# Fitting a helical minibinder to an acidic protein surface

A tyrosine sits beside a leucine and a partly hydrophobic loop on the DUF4259 domain-containing protein from Sebaldella, forming a nonpolar patch in a site otherwise rich in aspartate and glutamate. This protein is our target, and the binder is an 83-residue minibinder with two helices. All structures and outcomes here are computed, and none is measured in an experiment.

Target sequence: MGAWGVRALDSDEGLDVFDEFTDYCIENDEIKMGDLLEHFKETGFLPEKPEEIDFLYDHTVMVLAELLEEYHKNGKVIINYENDDDEDIEEEITNISFDKENVSFLIEQISDILKPKDEMHETYELWEDSDSFQEWKEHNLVLLKTLKEIKDNL

Starting binder: QKKLSKLELRAQLEAQFAEPREEEGEEIEKYLEEFEKKLKESGMSDEEIEELVEKERERLNRRMRKKFRKLMNELIKEYEKNQ

The predicted pose of the binder on its target:
């Protein structure tokens, strides 16, 4: 379990989520956030029920928020993968759709992750002991602000 | 009675595969050391070597991550079929 930056995408767990997202994009012509969230439930990256709250899915939520921020700012998300001939492919994903309910879910989960001493979301506690805690916290507050802006424009 | 959620099952599989994954990561690094050594013997510049080694590291780690992720996805799918 390693992290080299404050983004969830800067971690081993985050890369696993991103790689699953990448495969989903390769296999689907349209990226509907609701369907993507259901896919993550089906593959064990998100809980199936709200009462199954556990810190195990925090990286999934944080990665999705980071990708939505990238999409909002740039109009695209960049994915990298190997094709069937083992060639490195870089692809721009420009067809992600989402609604207010999708964004509200991410806002709620990020807000819960940022609560100190929340036993259901231990990610805060893990970062609190690091030298990068304030940078991590500010990163996620910026994500939350961005998600709220996205929601307001839907 | 003791049905695992998909989330719990993935976490258990990740723990189960942690040692094999670490072992494969160590083998990747050993390979990269030999790869780098051969590039240095070829007279390639340090900057070119660093770039090629890092590109190869990224490629091999992506393959390893994909292998274990697909295996876990398959096992989760099998678990649900048998419920």
């Amino acid at each position: 379990m390693g992290a080299w930056g404050v983004r969830a995408l800067d971690s081993d767990e985050g890369l696993d989520v991103f790689d699953e997202f990448t495969d989903y994009c390769i296999e689907n012509d349209e990226i509907k956030m609701g369907d993507l969230l259901e896919h993550f439930k089906e593959t064990g990256f998100l809980p199936e029920k709200p009462e199954e709250i556990d810190f195990l899915y925090d990286h999934t939520v944080m990665v999705l928020a980071e990708l939505l921020e990238e999409y909002h700012k740039n109009g695209k998300v960049i994915i990298n993968y190997e094709n069937d001939d083992d060639e490195d492919i870089e692809e721009e994903i420009t067809n992600i759709s989402f609604d207010k309910e999708n964004v509200s879910f991410l806002i709620e989960q990020i807000s819960d992750i940022l609560k100190p001493k929340d036993e259901m979301h231990e990610t805060y506690e893990l970062w609190e002991d690091s030298d990068s805690f304030q940078e991590w916290k500010e990163h996620n507050l910026v994500l939350l602000k961005t998600l709220k802006e996205i929601k307001d424009n839907l | 009675q003791k049905k695992l959620s998909k989330l719990e099952l993935r976490a258990q599989l990740e723990a189960q595969f942690a040692e094999p994954r670490e072992e494969e990561g160590e083998e990747i690094e050993k390979y990269l050391e030999e790869f780098e050594k051969k590039l240095k013997e070829s007279g390639m510049s340090d900057e070119e070597i660093e770039e090629l080694v890092e590109k190869e590291r990224e490629r091999l780690n992506r393959r390893m991550r994909k292998k274990f992720r697909k295996l876990m996805n398959e096992l989760i799918k099998e678990y649900e079929k048998n419920q």

Initially, binder helix 1 sets L7 against that tyrosine, Y57, and the target loop at F45, L46 and P47. Helix 2 presents basic side chains to the target's carboxylates. Each design changes the best binder so far, called the reference.

## Design 1: R62Y and R65W

Should R62Y and R65W be adopted, the target is predicted to be held far more weakly. On binder helix 2, R62 forms a salt bridge with target D88, while R65 pairs with D19 and rests against L15. The aromatic variant cannot be placed reliably. Lost charge pairing is a plausible cause, although the two changes cannot be separated. The starting binder remains the reference.

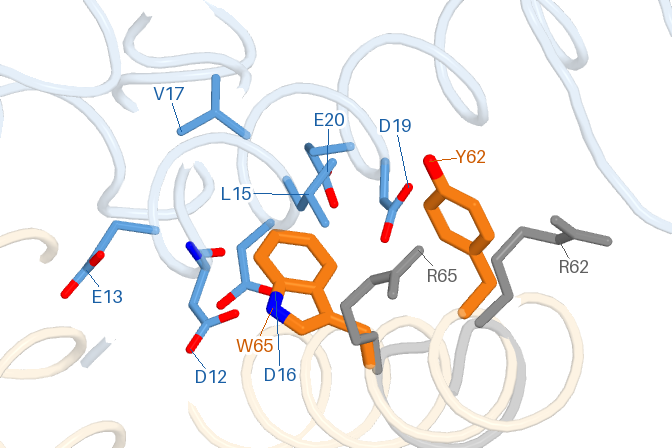
R65W and R62Y are laid onto the reference pose near target L15, D16 and D19, with old side chains gray, new ones orange and target residues blue. Each close-up shows one of several predicted models, with close polar atoms joined by dashes; the text follows the consensus of the predictions, so the two can differ.

## Design 2: L7W, K55N and R69K

The L7W, K55N and R69K variant shows greatly reduced predicted binding. In the reference, L7 occupies the nonpolar patch, K55 grazes target D88, and R69 bridges to target E20 and D23. No dependable arrangement emerges for the variant. Tryptophan may be too bulky, or lysine may fail to span two carboxylates as arginine does. None of the changes is kept.

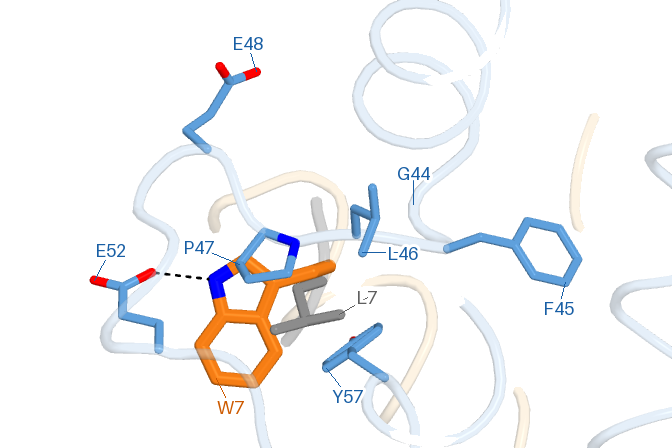
L7W is shown with target F45, L46, P47 and Y57.

## Design 3: L7Y and N73S

Against the target, the form with L7Y and N73S is predicted to perform worse than the reference. Y7 stays on the patch and hydrogen bonds to target D54, although it lacks leucine's contact with F45. On helix 2, S73 gives up asparagine's hydrogen bond to target E20 and its packing against T43. Either change could be responsible on this evidence, and the pair is set aside.

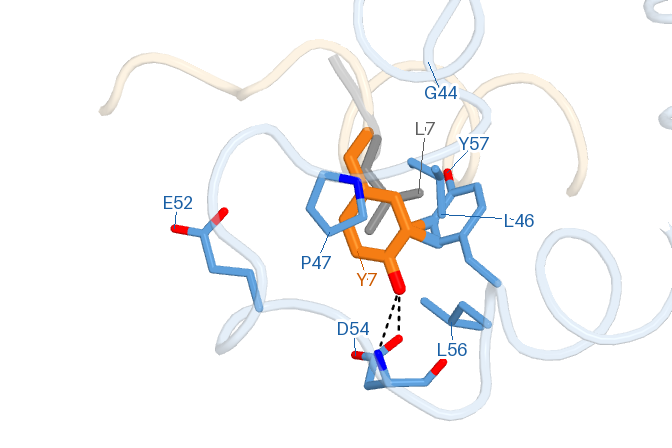
L7Y is shown with target L46, P47, D54 and Y57.

## Design 4: R10M, R65Q and N73T

Should R10M, R65Q and N73T be adopted, a much weaker hold on the target is expected. Binder R10 normally hydrogen bonds to the backbone of target T43 and lies against G44 and F45, while R65 and N73 engage target D19 and E20. Methionine's side chain cannot donate that bond, and glutamine has no charge, which may help explain why the variant finds no convincing position. The reference stands.

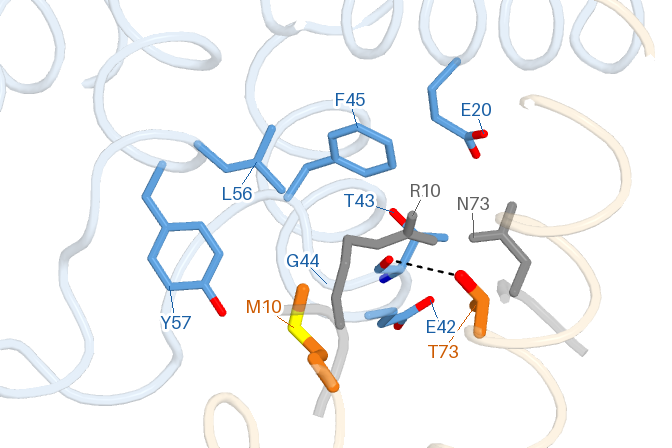
N73T and R10M appear with target E20, T43, G44 and F45.

## Design 5: L7Y

The L7Y variant shows improved predicted binding. Tyrosine retains leucine's contacts with target F45, L46, P47 and Y57, extends to E52, D54 and L56, and hydrogen bonds to D54 and the Y57 backbone. A ring tipped with a hydroxyl seems well suited to a nonpolar patch with a polar rim. Design 3 differs only by N73S, so serine accounts for that setback. L7Y is carried forward.

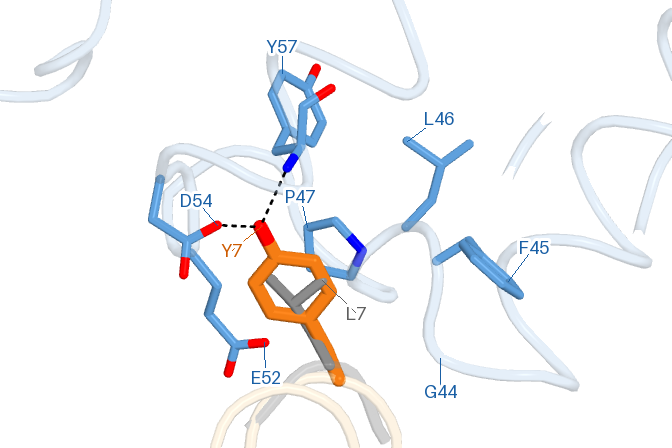
L7Y appears among target F45, L46, P47, D54 and Y57.

## Design 6: S5K

Against the target, the S5K form is modelled on a par with the reference. S5, in the binder's opening loop, only brushes target E52, whereas lysine forms a salt bridge with it. Meanwhile binder Y7 gains contact with target G44 but loses D54. These effects may cancel, or an exposed salt bridge may be worth little. The change is not kept.

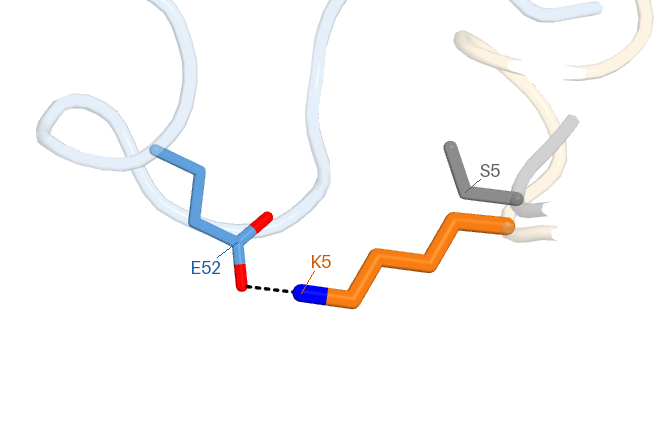
S5K is shown beside target E52.

## Design 7: S5T and A11V

Should S5T and A11V be adopted, the target is predicted to be held more tightly. The contacts do not explain this: neither T5 nor V11 touches the target consistently, and A11 has no steady contact in the current reference either. Valine does add nonpolar bulk one helical turn from binder Y7, but neither change can be credited alone. Both enter the reference.

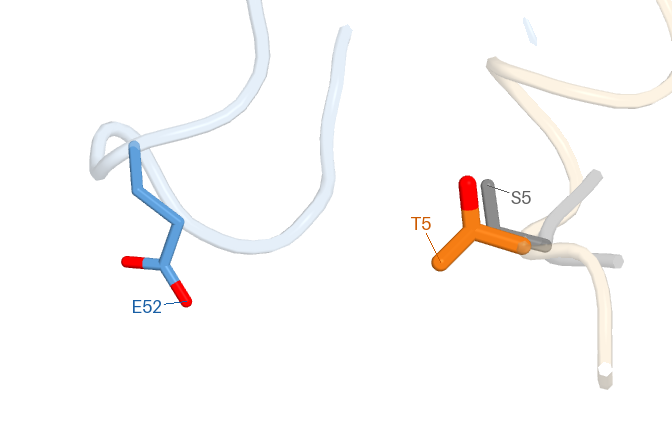
S5T is shown beside target E52.

## Design 8: K6E and R65N

The K6E and R65N variant shows sharply reduced predicted binding. Binder K6, on helix 1, pairs with target E42, and R65 pairs with target D19. Reversing one charge and removing the other probably weakens attraction to this acidic surface, although the variant's placement is too uncertain to reveal new contacts. Both changes are dropped.

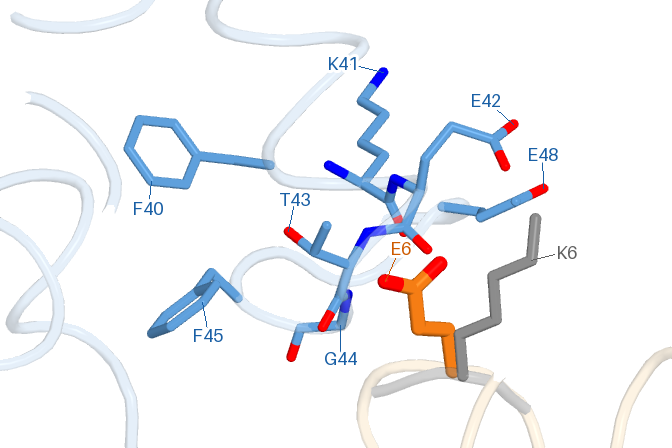
K6E is laid onto the reference pose near target K41, E42 and E48.

## Design 9: K6R

Against the target, the K6R form is predicted to perform worse than the reference. Arginine exchanges lysine's salt bridge to target E42 for one to E48, and hydrogen bonds to the E42 backbone. These contacts give no clear reason for the decline, but they show that preserving a charge need not preserve its partner. Lysine stays.

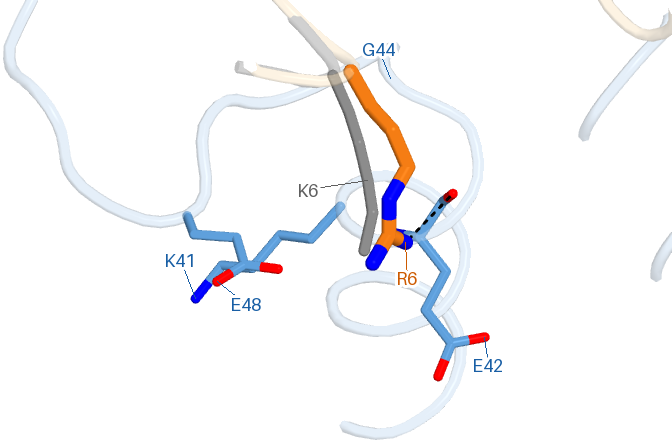
K6R appears with target K41, E42, G44 and E48.

## Design 10: K6E and R65L

Should K6E and R65L be adopted, the computed hold on the target becomes far weaker. Leucine could in principle preserve R65's packing against target L15, but it cannot pair with D19, and glutamate again replaces the lysine that faces target E42. As in design 8, no reliable complex emerges, plausibly because charge complementarity suffers. The reference is unchanged.

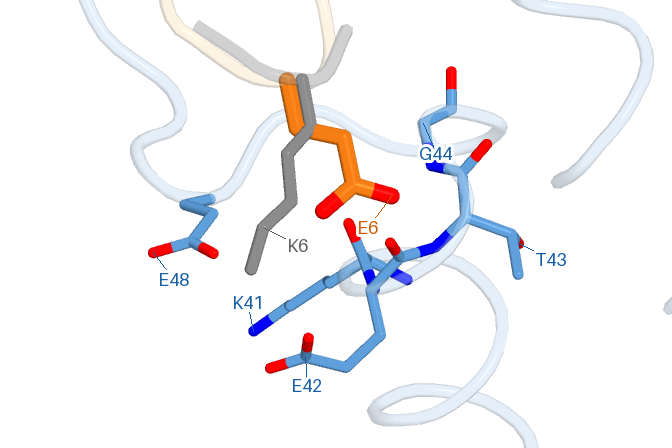
K6E is overlaid on the reference pose beside target E42, T43 and E48.

## Design 11: K3P

The K3P variant shows essentially unchanged predicted binding. Position 3 lies in the binder's opening loop, where neither residue makes lasting contact with the target. Proline restricts the backbone, apparently to little effect here, and the change is not retained.

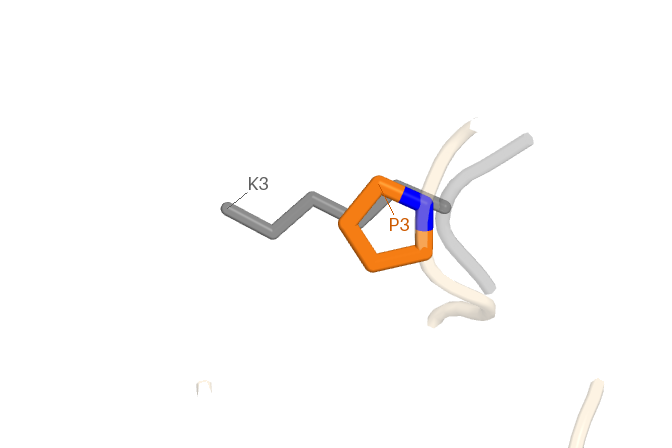
K3P is shown with no target residue close enough to draw.

## Design 12: R62H and R65N

Against the target, the form with R62H and R65N is expected to perform far worse than the reference. The arginines that reach target D88 and D19 give way to shorter, largely neutral side chains, and the binder's position becomes uncertain. Since the large aromatics of design 1 also fare badly, lost charge is a likelier common cause than size. Both arginines remain.

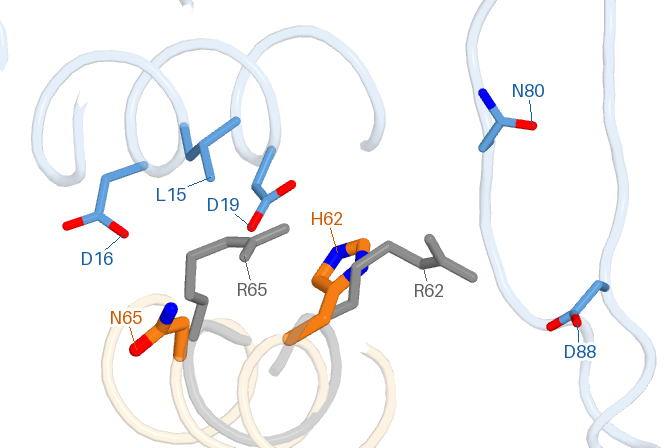
R65N and R62H appear with target L15, D19, N80 and D88.

## Design 13: Y7F and R21Y

Should Y7F and R21Y be adopted, the target is predicted to be held much more weakly. In this reference, Y7 rests against target L46, P47 and Y57, while R21, further along helix 1, pairs with target D16. The variant lacks both a hydroxyl and a positive charge and has no trustworthy bound position. Either loss could matter, and neither change is kept.

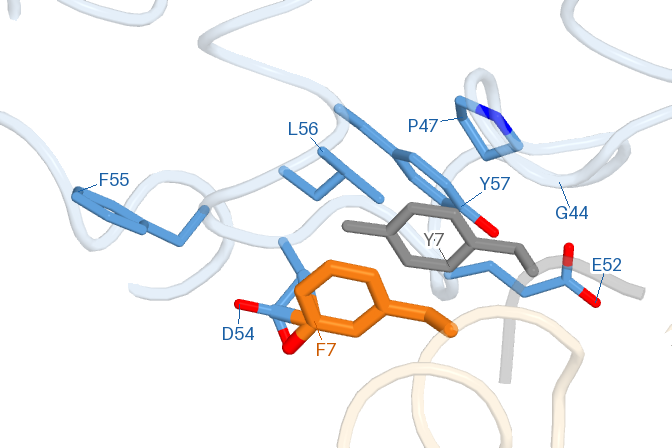
Y7F is shown with target P47, D54, L56 and Y57.

## Design 14: E14I, K38E and N73D

The E14I, K38E and N73D variant shows improved predicted binding. On helix 1, E14 sits near the like charge of target D16, whereas I14 packs against target L56. Position 38 has no lasting contact before or after. On helix 2, D73 replaces a hydrogen bond to target E20 with a potential repulsion. Binder K6 and Y7 also gain hydrogen bonds to the target backbone at E42 and D54, respectively.

Trading repulsion for nonpolar packing at position 14 is chemically attractive, but no design isolates it. All three changes are carried forward.

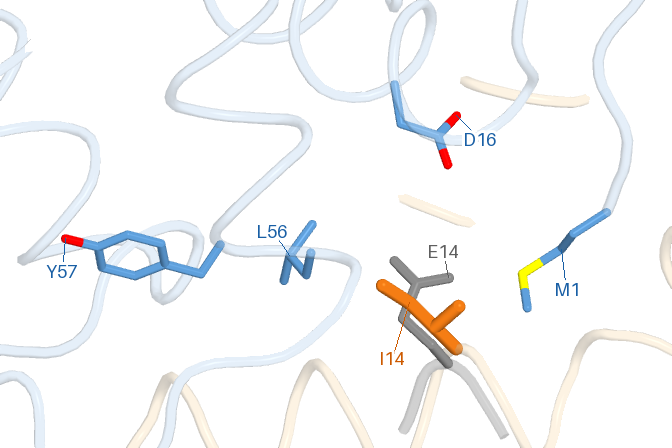
E14I appears with target M1, D16, L56 and Y57.

## Design 15: K3P and E78A

Against the target, the form with K3P and E78A is predicted to perform about as well as the reference. Neither the loop position nor position 78 on helix 2 engages the target steadily, before or after. Binder R10 loses its packing against target G44 at no evident cost. The reference is retained.

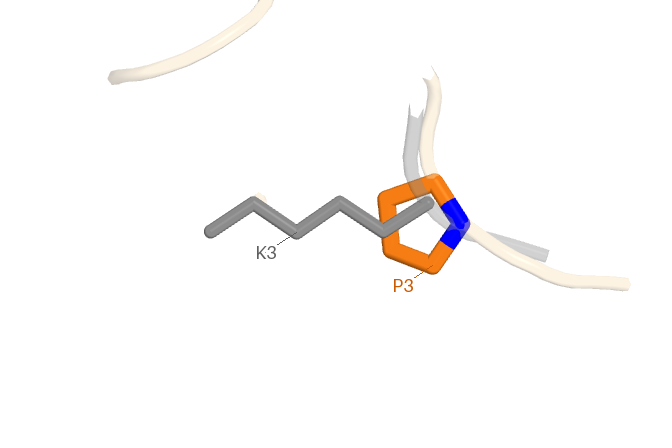
K3P is shown with no target residue within drawing distance.

## Design 16: E26R

Should E26R be adopted, the target is expected to be held about equally tightly. Neither side chain at this helix 1 position keeps contact with the target, although binder Y7 picks up packing against target E52. Extra positive charge seems to offer little without a partner in reach. E26 stays.

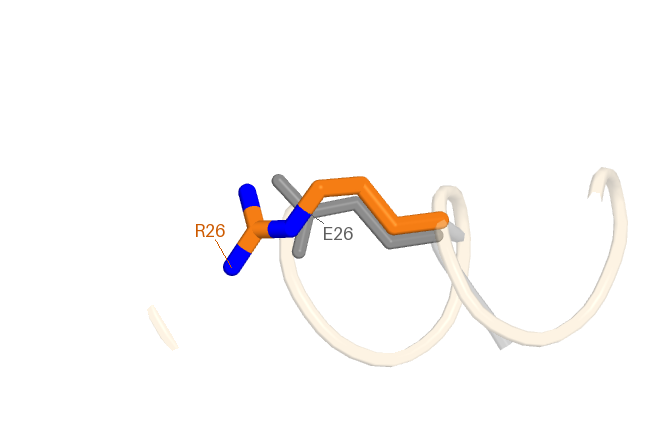
E26R is shown with no target residue near enough to include.

## Design 17: E36K

The E36K variant shows about the same predicted binding as the reference. This helix 1 position also lacks a steady target partner with either residue. The result supports the inference that the placement of a charge matters more than the binder's net charge. The change is not adopted.

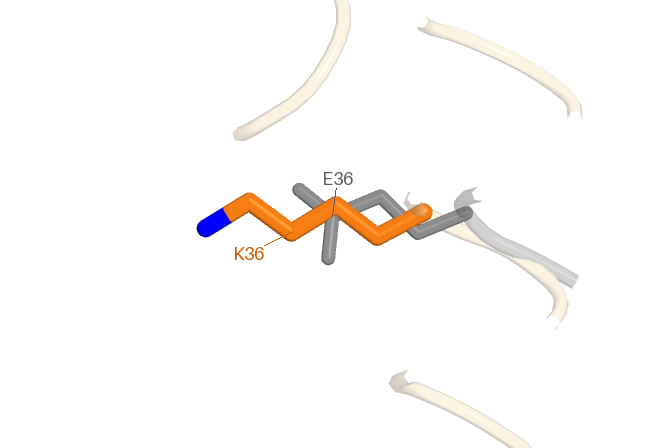
E36K is shown with no target residue close enough to draw.

## Design 18: Y7F and R10L

Against the target, the form with Y7F and R10L is predicted to perform far worse than the reference. Binder Y7 now hydrogen bonds to the target backbone at D54 and Y57, and R10 does so at T43. Phenylalanine and leucine offer nonpolar surface without side-chain hydrogen bonds, and the variant cannot be positioned with confidence. Packing alone may be insufficient, though the two changes cannot be judged separately. Neither is kept.

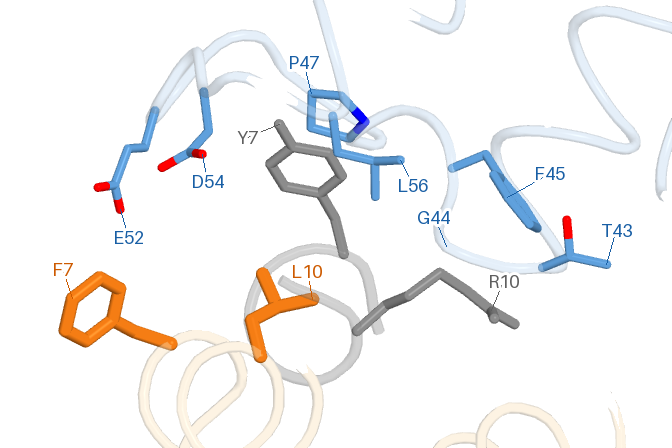
Y7F and R10L are laid onto the reference pose near target T43, F45, D54 and L56.

## The final binder

The best binder overall is design 14, which carries S5T, L7Y, A11V, E14I, K38E and N73D. Its predicted binding is far better than that of the starting binder, and its interface is modelled with confidence.

Final sequence: QKKLTKYELRVQLIAQFAEPREEEGEEIEKYLEEFEKELKESGMSDEEIEELVEKERERLNRRMRKKFRKLMDELIKEYEKNQ

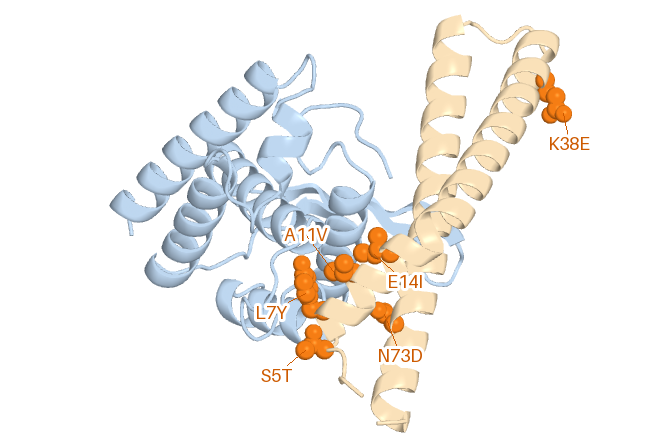
The final complex shows the target in pale blue and the binder in pale orange, with side chains that differ from the start as orange spheres.

## What this target wants from a binder

On helix 1, the predictions favor nonpolar packing combined with hydrogen bonds to the target backbone. Tyrosine at binder position 7 is the best-supported choice, covering the target loop from G44 to P47 along with D54, L56 and Y57. Binder R10 bonds to target T43, and lysine is preferred to arginine at position 6. In the final complex, the branched nonpolar V11 and I14 both meet target L56, although each arrives alongside other changes.

Elsewhere, the predictions favor basic side chains directly opposite target acids: binder R21 with D16, R59 and R63 with E82, R62 with D88, R65 with D19, R69 with E20 and D23, and K70 with D23. Every design that replaces R65 fares far worse, though none replaces it alone.

The predictions argue against serine at position 73, and against combinations that remove paired positive charges or the hydrogen-bonding groups of Y7 and R10. Adding positive charge away from the interface brings no predicted gain.